The starting design is a 65-residue minibinder that lays two helices and their connecting loop against a response regulator from Gammaproteobacteria.

Target sequence: MKKILIIEDDDFKAQSLRDVFSTQSHDYHVTHVGALSEAISEINENEYFLILVDMAIPSHPSKVGGGSPISLLTGGIDILLELQYLGRSDPCIVVTQYPDIEISQGFYGLDEAPAVLNSELGCSVLACIKYDDENNEWEKQLSEILIKL

Starting binder: MKKRKKITPKQLKSIRERFDRLKFYYDFFESGGGPGDDDDKALKEYYKRKIDYFKKLIEEFEEEQ

The two are predicted to dock like this:
Amino acid sequence: MKKILIIEDDDFKAQSLRDVFSTQSHDYHVTHVGALSEAISEINENEYFLILVDMAIPSHPSKVGGGSPISLLTGGIDILLELQYLGRSDPCIVVTQYPDIEISQGFYGLDEAPAVLNSELGCSVLACIKYDDENNEWEKQLSEILIKL
Amino acid sequence: MKKRKKITPKQLKSIRERFDRLKFYYDFFESGGGPGDDDDKALKEYYKRKIDYFKKLIEEFEEEQ
């Protein structure tokens, strides 16, 4: 059984990502969380075959009677840094709706972002993929990476 | 023995920027401005640990200069 972690607060995007694994192999077990607090808990308790990370995520889940979550525009980087802190080598793919990623006050295209994350922060990702509701190019890119794992 | 992370000069600038972001969020939660519930404690502990870790990395870089 190959464990997959999806970190994404948009339910439609999360379902689209989950669907990639539901028909590929019966070996996948998908866990989905929508906030930084939940992701940190999952990473500290489990190792994953693959982790899908969105950059913009809330600090914690919304609760009735609780304080409002803070939107963390680069919360995905905090996840990558946590894996680095733990000495982990779980494969990671960034899946974002934007054409670039902010890293250390610079903006980098998705093709160059993996190298910049490594050189500037010591984080390792396999790729950064642009998600788009209107086409399936991201799905093809993700599937191609899965074949090589 | 824990493996100590060695950072480069290029990485130092980026680590200082992350440190500043995490410190801002931590101070905001500590002042009661954030979520304000029991989940606050878990996030505060996480941010405090990361802040301390980055501070150590910066200090170790400065010692090696």

The binder's first helix runs from target E120, L121 and S104, past D78, to I70. Its loop passes target H60, and its second helix returns across target L81, E82 and Y85. All structures and binding effects described here are computed predictions, not laboratory measurements. Each variant makes one or more swaps in the binder and is compared with the baseline, the best design so far.

The first variant combines F28L and K50L. F28 rests against target I70, while K50 forms a salt bridge with target E82 and a hydrogen bond to the target L81 backbone. The modelled interface deteriorates sharply, and the binder cannot be placed reliably. Leucine can make neither polar bond, though losing the ring at 28 may also matter.

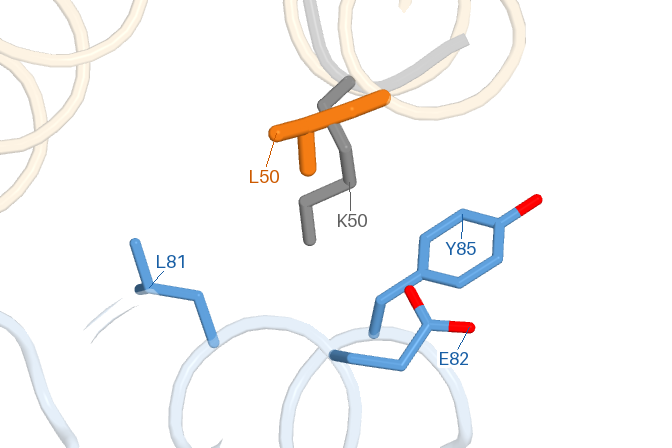
K50L beside target L81, E82 and Y85, with the old side chain gray, the new one orange and target residues blue. These views use one predicted model apiece and draw its polar contacts as dashes; a bond that most other predictions lack is treated as absent in the text.

Next come K5I, L22V, F28N and K50R. Besides changing the same two contacts, these alter K5, which grazes target Q84 and G122, and L22, which grazes target D78. The set is predicted to be strongly deleterious, with no dependable placement. Keeping a positive charge at 50 is not enough in this company.

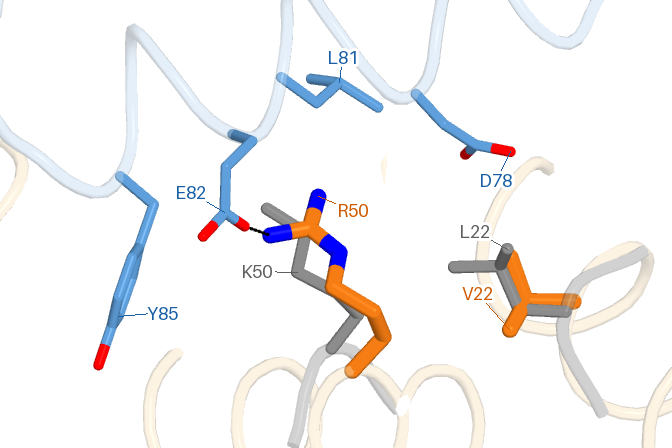
K50R and L22V with target D78, L81, E82 and Y85.

L22K and D37Q change residues in only marginal contact with target D78 and K63, respectively. The modelled interface deteriorates and the pose becomes uncertain. Such faint original contacts do not explain the loss.

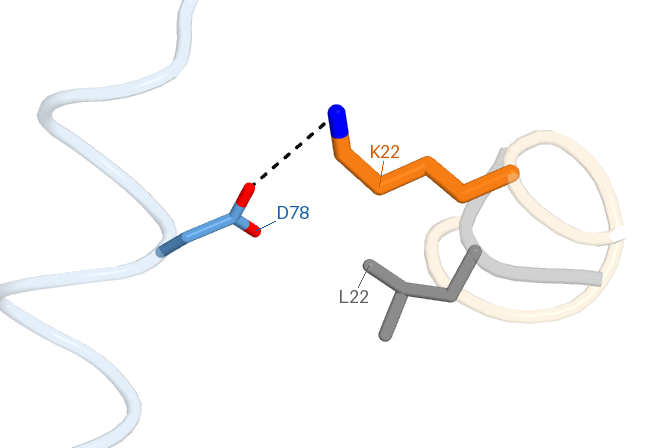
L22K beside target D78.

Another variant pairs I15F with R49H. I15 has no consistent partner, whereas R49 forms a salt bridge with target E82 and leans on target Y85. The pair is predicted to be deleterious and yields no trustworthy pose. A shorter, mostly neutral histidine may give up the bridge, or the added bulk at 15 may fit poorly.

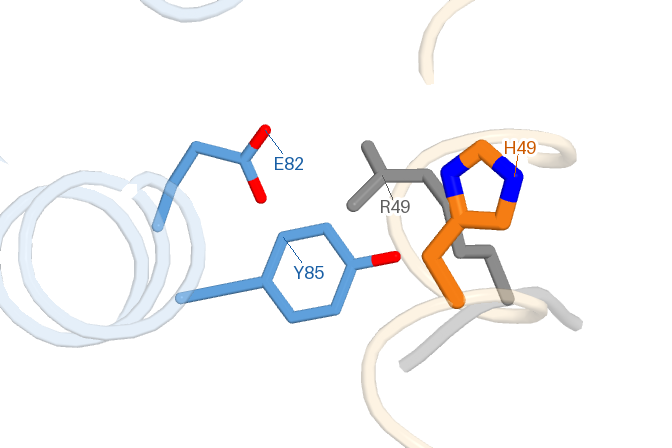
R49H with target E82 and Y85.

L22V, Y25F, D39E and Y53F are all conservative swaps. L22 lies near target D78, Y25 covers target I70 and L72, D39 pairs with target K63, and Y53 meets target Y85. The modelled interface deteriorates, leaving the binder's position unsettled. Similar side chains need not be interchangeable, although no single swap can be blamed here.

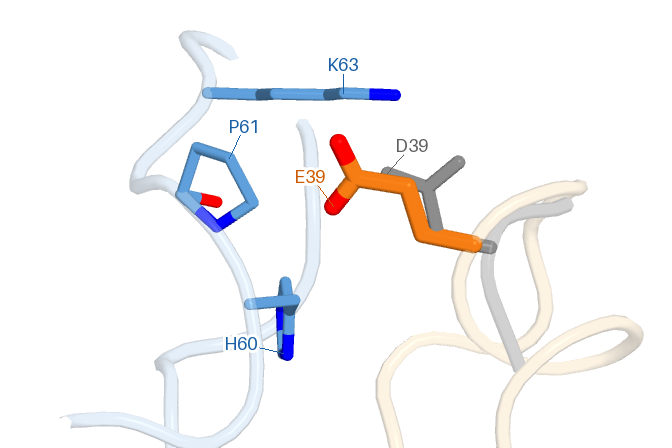
D39E near target H60, P61 and K63, with the variant laid onto the earlier design's pose.

Y25F appears again with S14M, L43R and F54M. S14 hydrogen-bonds to target S104 and E120, L43 nestles among target S37, S59 and H60, and F54 touches target L81. A large deterioration of the modelled interface follows, with no clear pose. Losing serine's hydroxyl and forcing a charge into leucine's niche are both plausible causes.

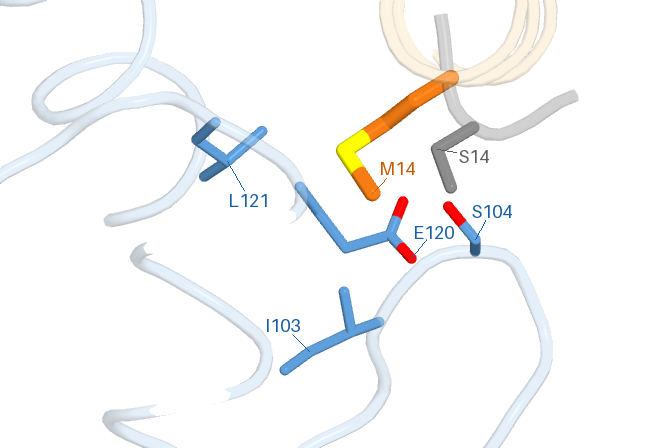
S14M among target I103, S104, E120 and L121.

Y53Q alone replaces the ring that lies against target Y85. It is predicted to be deleterious. The glutamine only brushes target Q84 and Y85, suggesting that the broad aromatic face supplies useful packing.

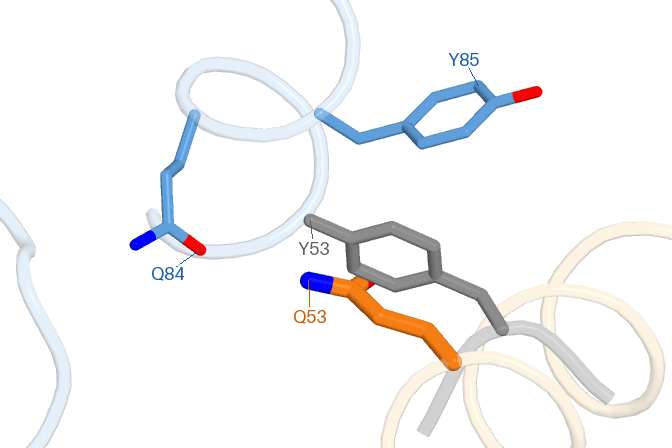
Y53Q beside target Q84 and Y85.

S14T and L43I alter the serine bonded to target S104 and E120 and the leucine beside target S37, S59 and H60. The modelled interface deteriorates severely, and no reliable pose emerges. Both replacements branch close to the backbone, which may crowd these sites and tends to suit helices less well.

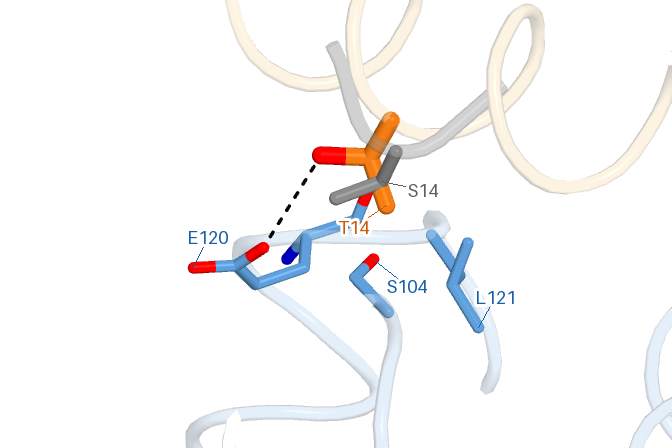
S14T with target S104, E120 and L121.

K10P and Y53R replace residues that contact target E120 and Y85, respectively. Together they are predicted to be highly deleterious, with the binder's placement in doubt. Proline may disturb the first helix, and position 53 again loses its ring.

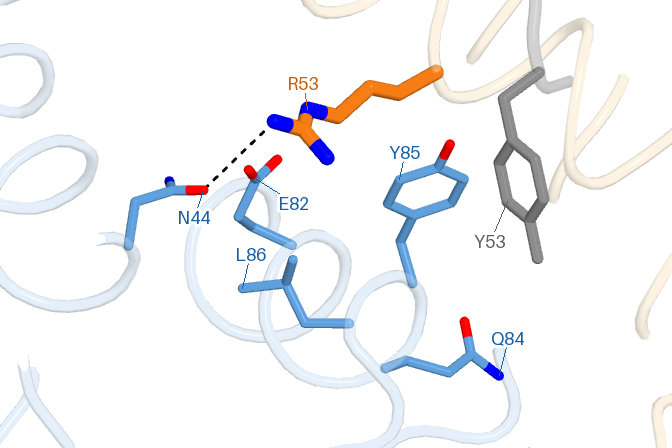
Y53R with target N44, E82, Q84 and Y85.

D39E is now tried by itself, lengthening the acid that pairs with target K63. The modelled interface deteriorates greatly and the pose is unresolved. Since the charge is unchanged, reach or local geometry at the start of the second helix probably matters. The earlier combination containing D39E suffered less, so its cost appears to depend on context.

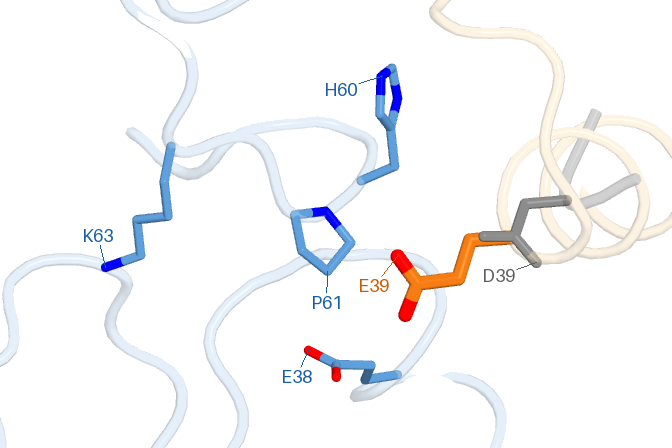
D39E with target E38, H60, P61 and K63.

Q11P, P35G, L43V and Y46L span both helices and the loop. Q11 hydrogen-bonds to the target S119 backbone, P35 and L43 both touch target H60, and Y46 rests on target I40 and E82 while bonding to the target D78 backbone. The combination is predicted to be deleterious, and the binder finds no settled position. A proline in the helix and smaller side chains at the other sites could each contribute.

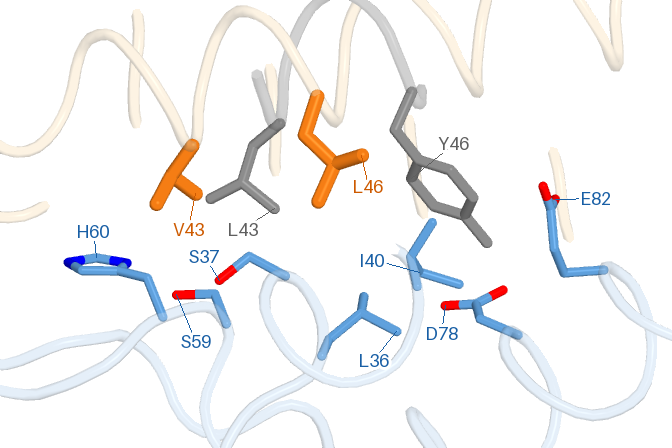
Y46L and L43V with target S37, I40, S59, H60, D78 and E82.

R18E reverses a charge in the first helix. R18 hydrogen-bonds to target T74, lies against target I77 and L81, and forms a salt bridge with target D78. The swap is predicted to be strongly beneficial, and this variant becomes the baseline. E18 hydrogen-bonds to both the backbone and side chain of target S104 and touches target L121. Binder R21 switches from target E102 to D78, while binder P35 and D39 gain contacts with target G67 and H60, respectively. The hydrogen bonds from S14 to target S104 and from K50 to target L81 disappear. The likely gain is a new anchor at target S104, with R21 taking over the vacated acid. A residue with many contacts can still be worth replacing.

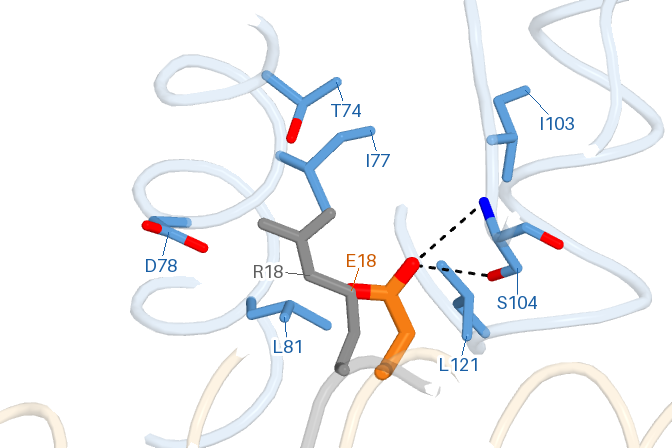
R18E among target T74, I77, D78, L81, S104 and L121.

On this baseline, M1P and K50H change the first residue, which has no regular partner, and the lysine that pairs with target E82 and lies on target L81 and Y85. The modelled interface improves, and both swaps are carried forward. P1 now meets target Y85, while H50 stays against target L81 and Y85 and hydrogen-bonds to target E82. The salt bridge from K10 to target E120 and a hydrogen bond from Y53 to target Q84 are lost. Better packing around target Y85 may outweigh these losses, but the credit cannot be divided between the swaps.

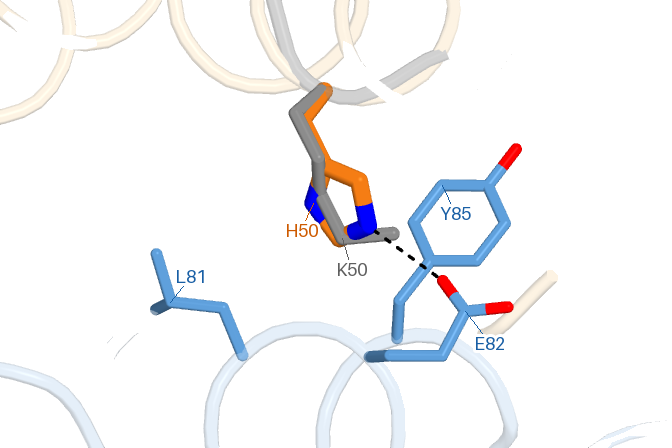
K50H with target L81, E82 and Y85.

R21Q and L43D replace the arginine paired with target D78 and the leucine seated among target L36, S37, S59 and H60. They are predicted to be severely deleterious, leaving no credible pose. Glutamine cannot form the salt bridge, and aspartate probably pays a price for carrying a charge into a packed site.

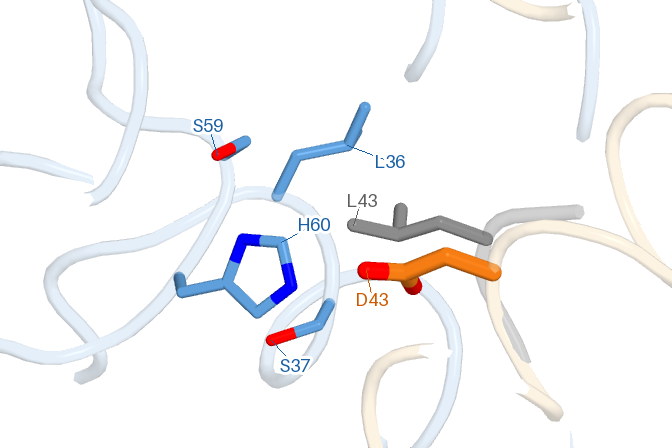
L43D near target L36, S37, S59 and H60, with the variant laid onto the earlier design's pose.

The next variant carries E18K, R21S, L22R and Y46V. E18 bonds to target S104, and the other residues all lie by target D78, with L22 in only faint contact. The modelled interface deteriorates drastically and the binder's location is ambiguous. Lysine cannot accept hydrogen bonds as glutamate does, and serine and valine are unlikely to preserve the bonds to target D78, so several anchors may fail together.

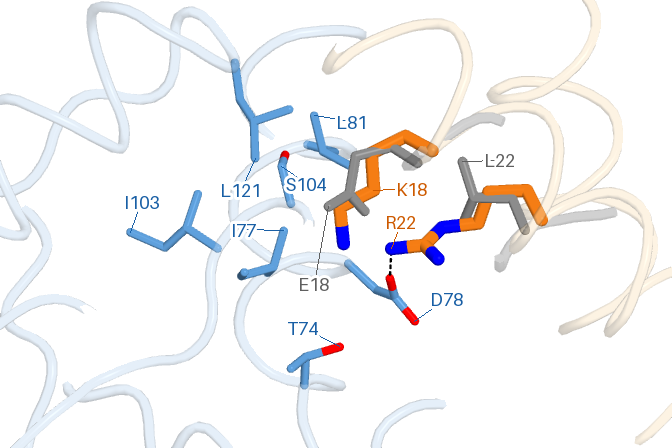
E18K and L22R with target T74, D78, L81, S104 and L121.

K2I, S14A, Y46F and H50N come as a set. K2 touches target G87, while S14, Y46 and H50 hydrogen-bond to target E120, the D78 backbone and E82, respectively. The set is predicted to be deleterious. I2 merely skims target Q84 and L121. A14 and F46 keep their packing but lose their hydrogen bonds, whereas N50 keeps its hydrogen bond but loses its packing on target L81 and Y85. These sites seem to favor side chains that do both jobs.

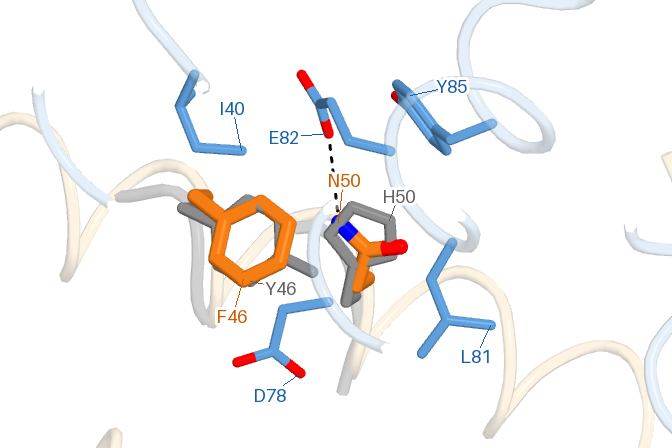
Y46F and H50N with target I40, D78, L81, E82 and Y85.

K2I returns alongside Q11M, E17I and F28H. In the baseline, K2 meets target G87, Q11 bonds to the target S119 backbone and touches target E120, E17 lies on target S104 and Q105, and F28 rests on target I70. The modelled interface improves, and all four swaps join the baseline. I2 settles against target Q84 and L121, with a hydrogen bond from its backbone to that glutamine, and M11 spans target E120 and L121. I17 and H28 keep their predecessors' partners. Binder D37 gains packing against target K63, while F29, P35 and Y47 lose contacts with target H60, G67 and D78, respectively. More nonpolar cover around target L121 is a plausible reason for the gain, though no swap is tested alone.

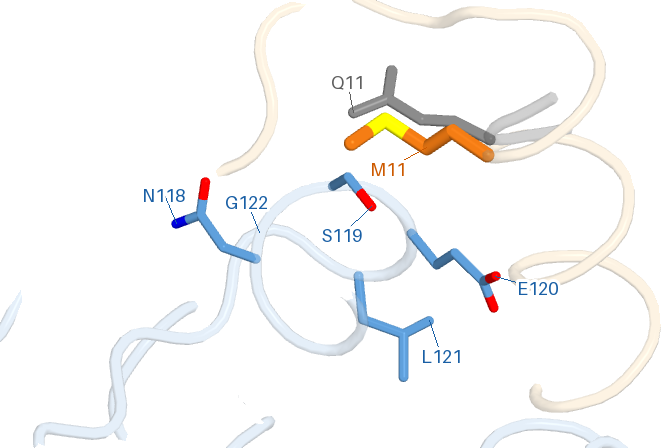
Q11M beside target N118, S119, E120, L121 and G122.

M11H, F29Y, G33S and Y47L follow. M11 covers target E120 and L121, and F29 touches target I70. G33 only grazes target G67 and S68, as Y47 does target L36, L72 and D78. The variant is predicted to be strongly deleterious. H11 loses target L121, and neither S33 nor L47 holds a lasting contact. Binder I2 also loses its bond to target Q84, and E18 and Y25 lose packing on target S104 and I70, respectively. New hydrogen bonds from Y29 to target H60 and from Y46 to target D78 apparently cannot make up for these scattered losses.

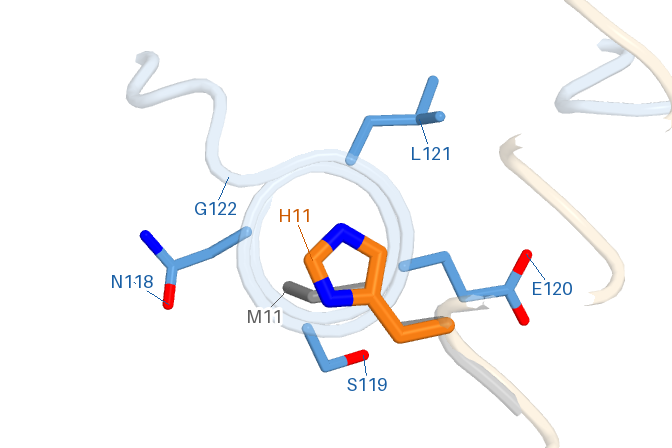
M11H beside target N118, S119, E120, L121 and G122.

K10R changes the lysine that lies against target E120 and forms a salt bridge with it. The swap is predicted to be roughly neutral, and the baseline keeps its lysine. R10 retains both interactions and adds a hydrogen bond to target Y108, which seems to contribute little.

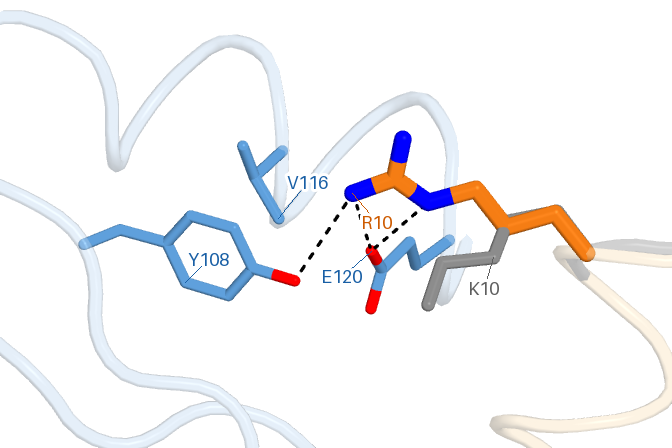
K10R with target Y108, V116 and E120.

The best design overall carries M1P, K2I, Q11M, E17I, R18E, F28H and K50H. Its modelled interface is greatly improved over the start and is predicted with confidence.

Final binder: PIKRKKITPKMLKSIRIEFDRLKFYYDHFESGGGPGDDDDKALKEYYKRHIDYFKKLIEEFEEEQ

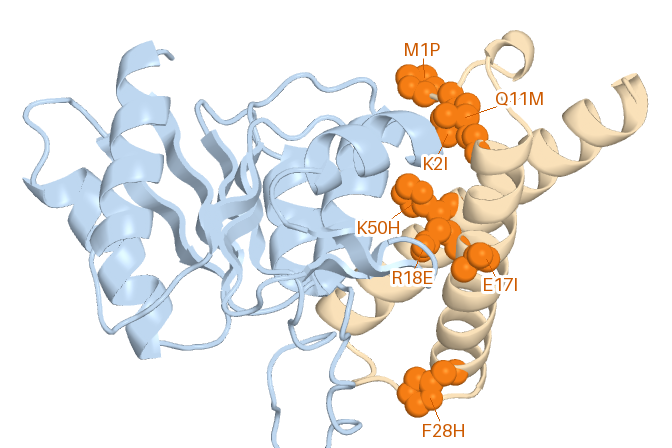
The whole final complex, with the target pale blue, the binder pale orange and the side chains that differ from the start shown as orange spheres.

Along the binder's first helix, the predictions favor a glutamate at 18 that hydrogen-bonds to target S104, the only gain traced to a single swap, with R21 placed to pair with target D78. Nonpolar side chains at 2 and 11 cover target L121 in the best design, while a positive residue at 10 and a small serine at 14 engage target E120. Rings at 25, 28 and 29 lie over target I70.

Along the second helix, they favor aspartate at 39 for target K63, leucine at 43 for the niche by target S59 and H60, and tyrosine at 46 to pack on target I40 and bond to the target D78 backbone. The patch formed by target L81, E82 and Y85 is served by R49 and the rings of H50, Y53 and F54. The clearest swaps to avoid are D39E and Y53Q, each predicted to be deleterious alone. Evidence from combined swaps also argues, less firmly, against prolines in the first helix, charged or beta-branched residues at 43, and removing the hydroxyls at 14 and 46.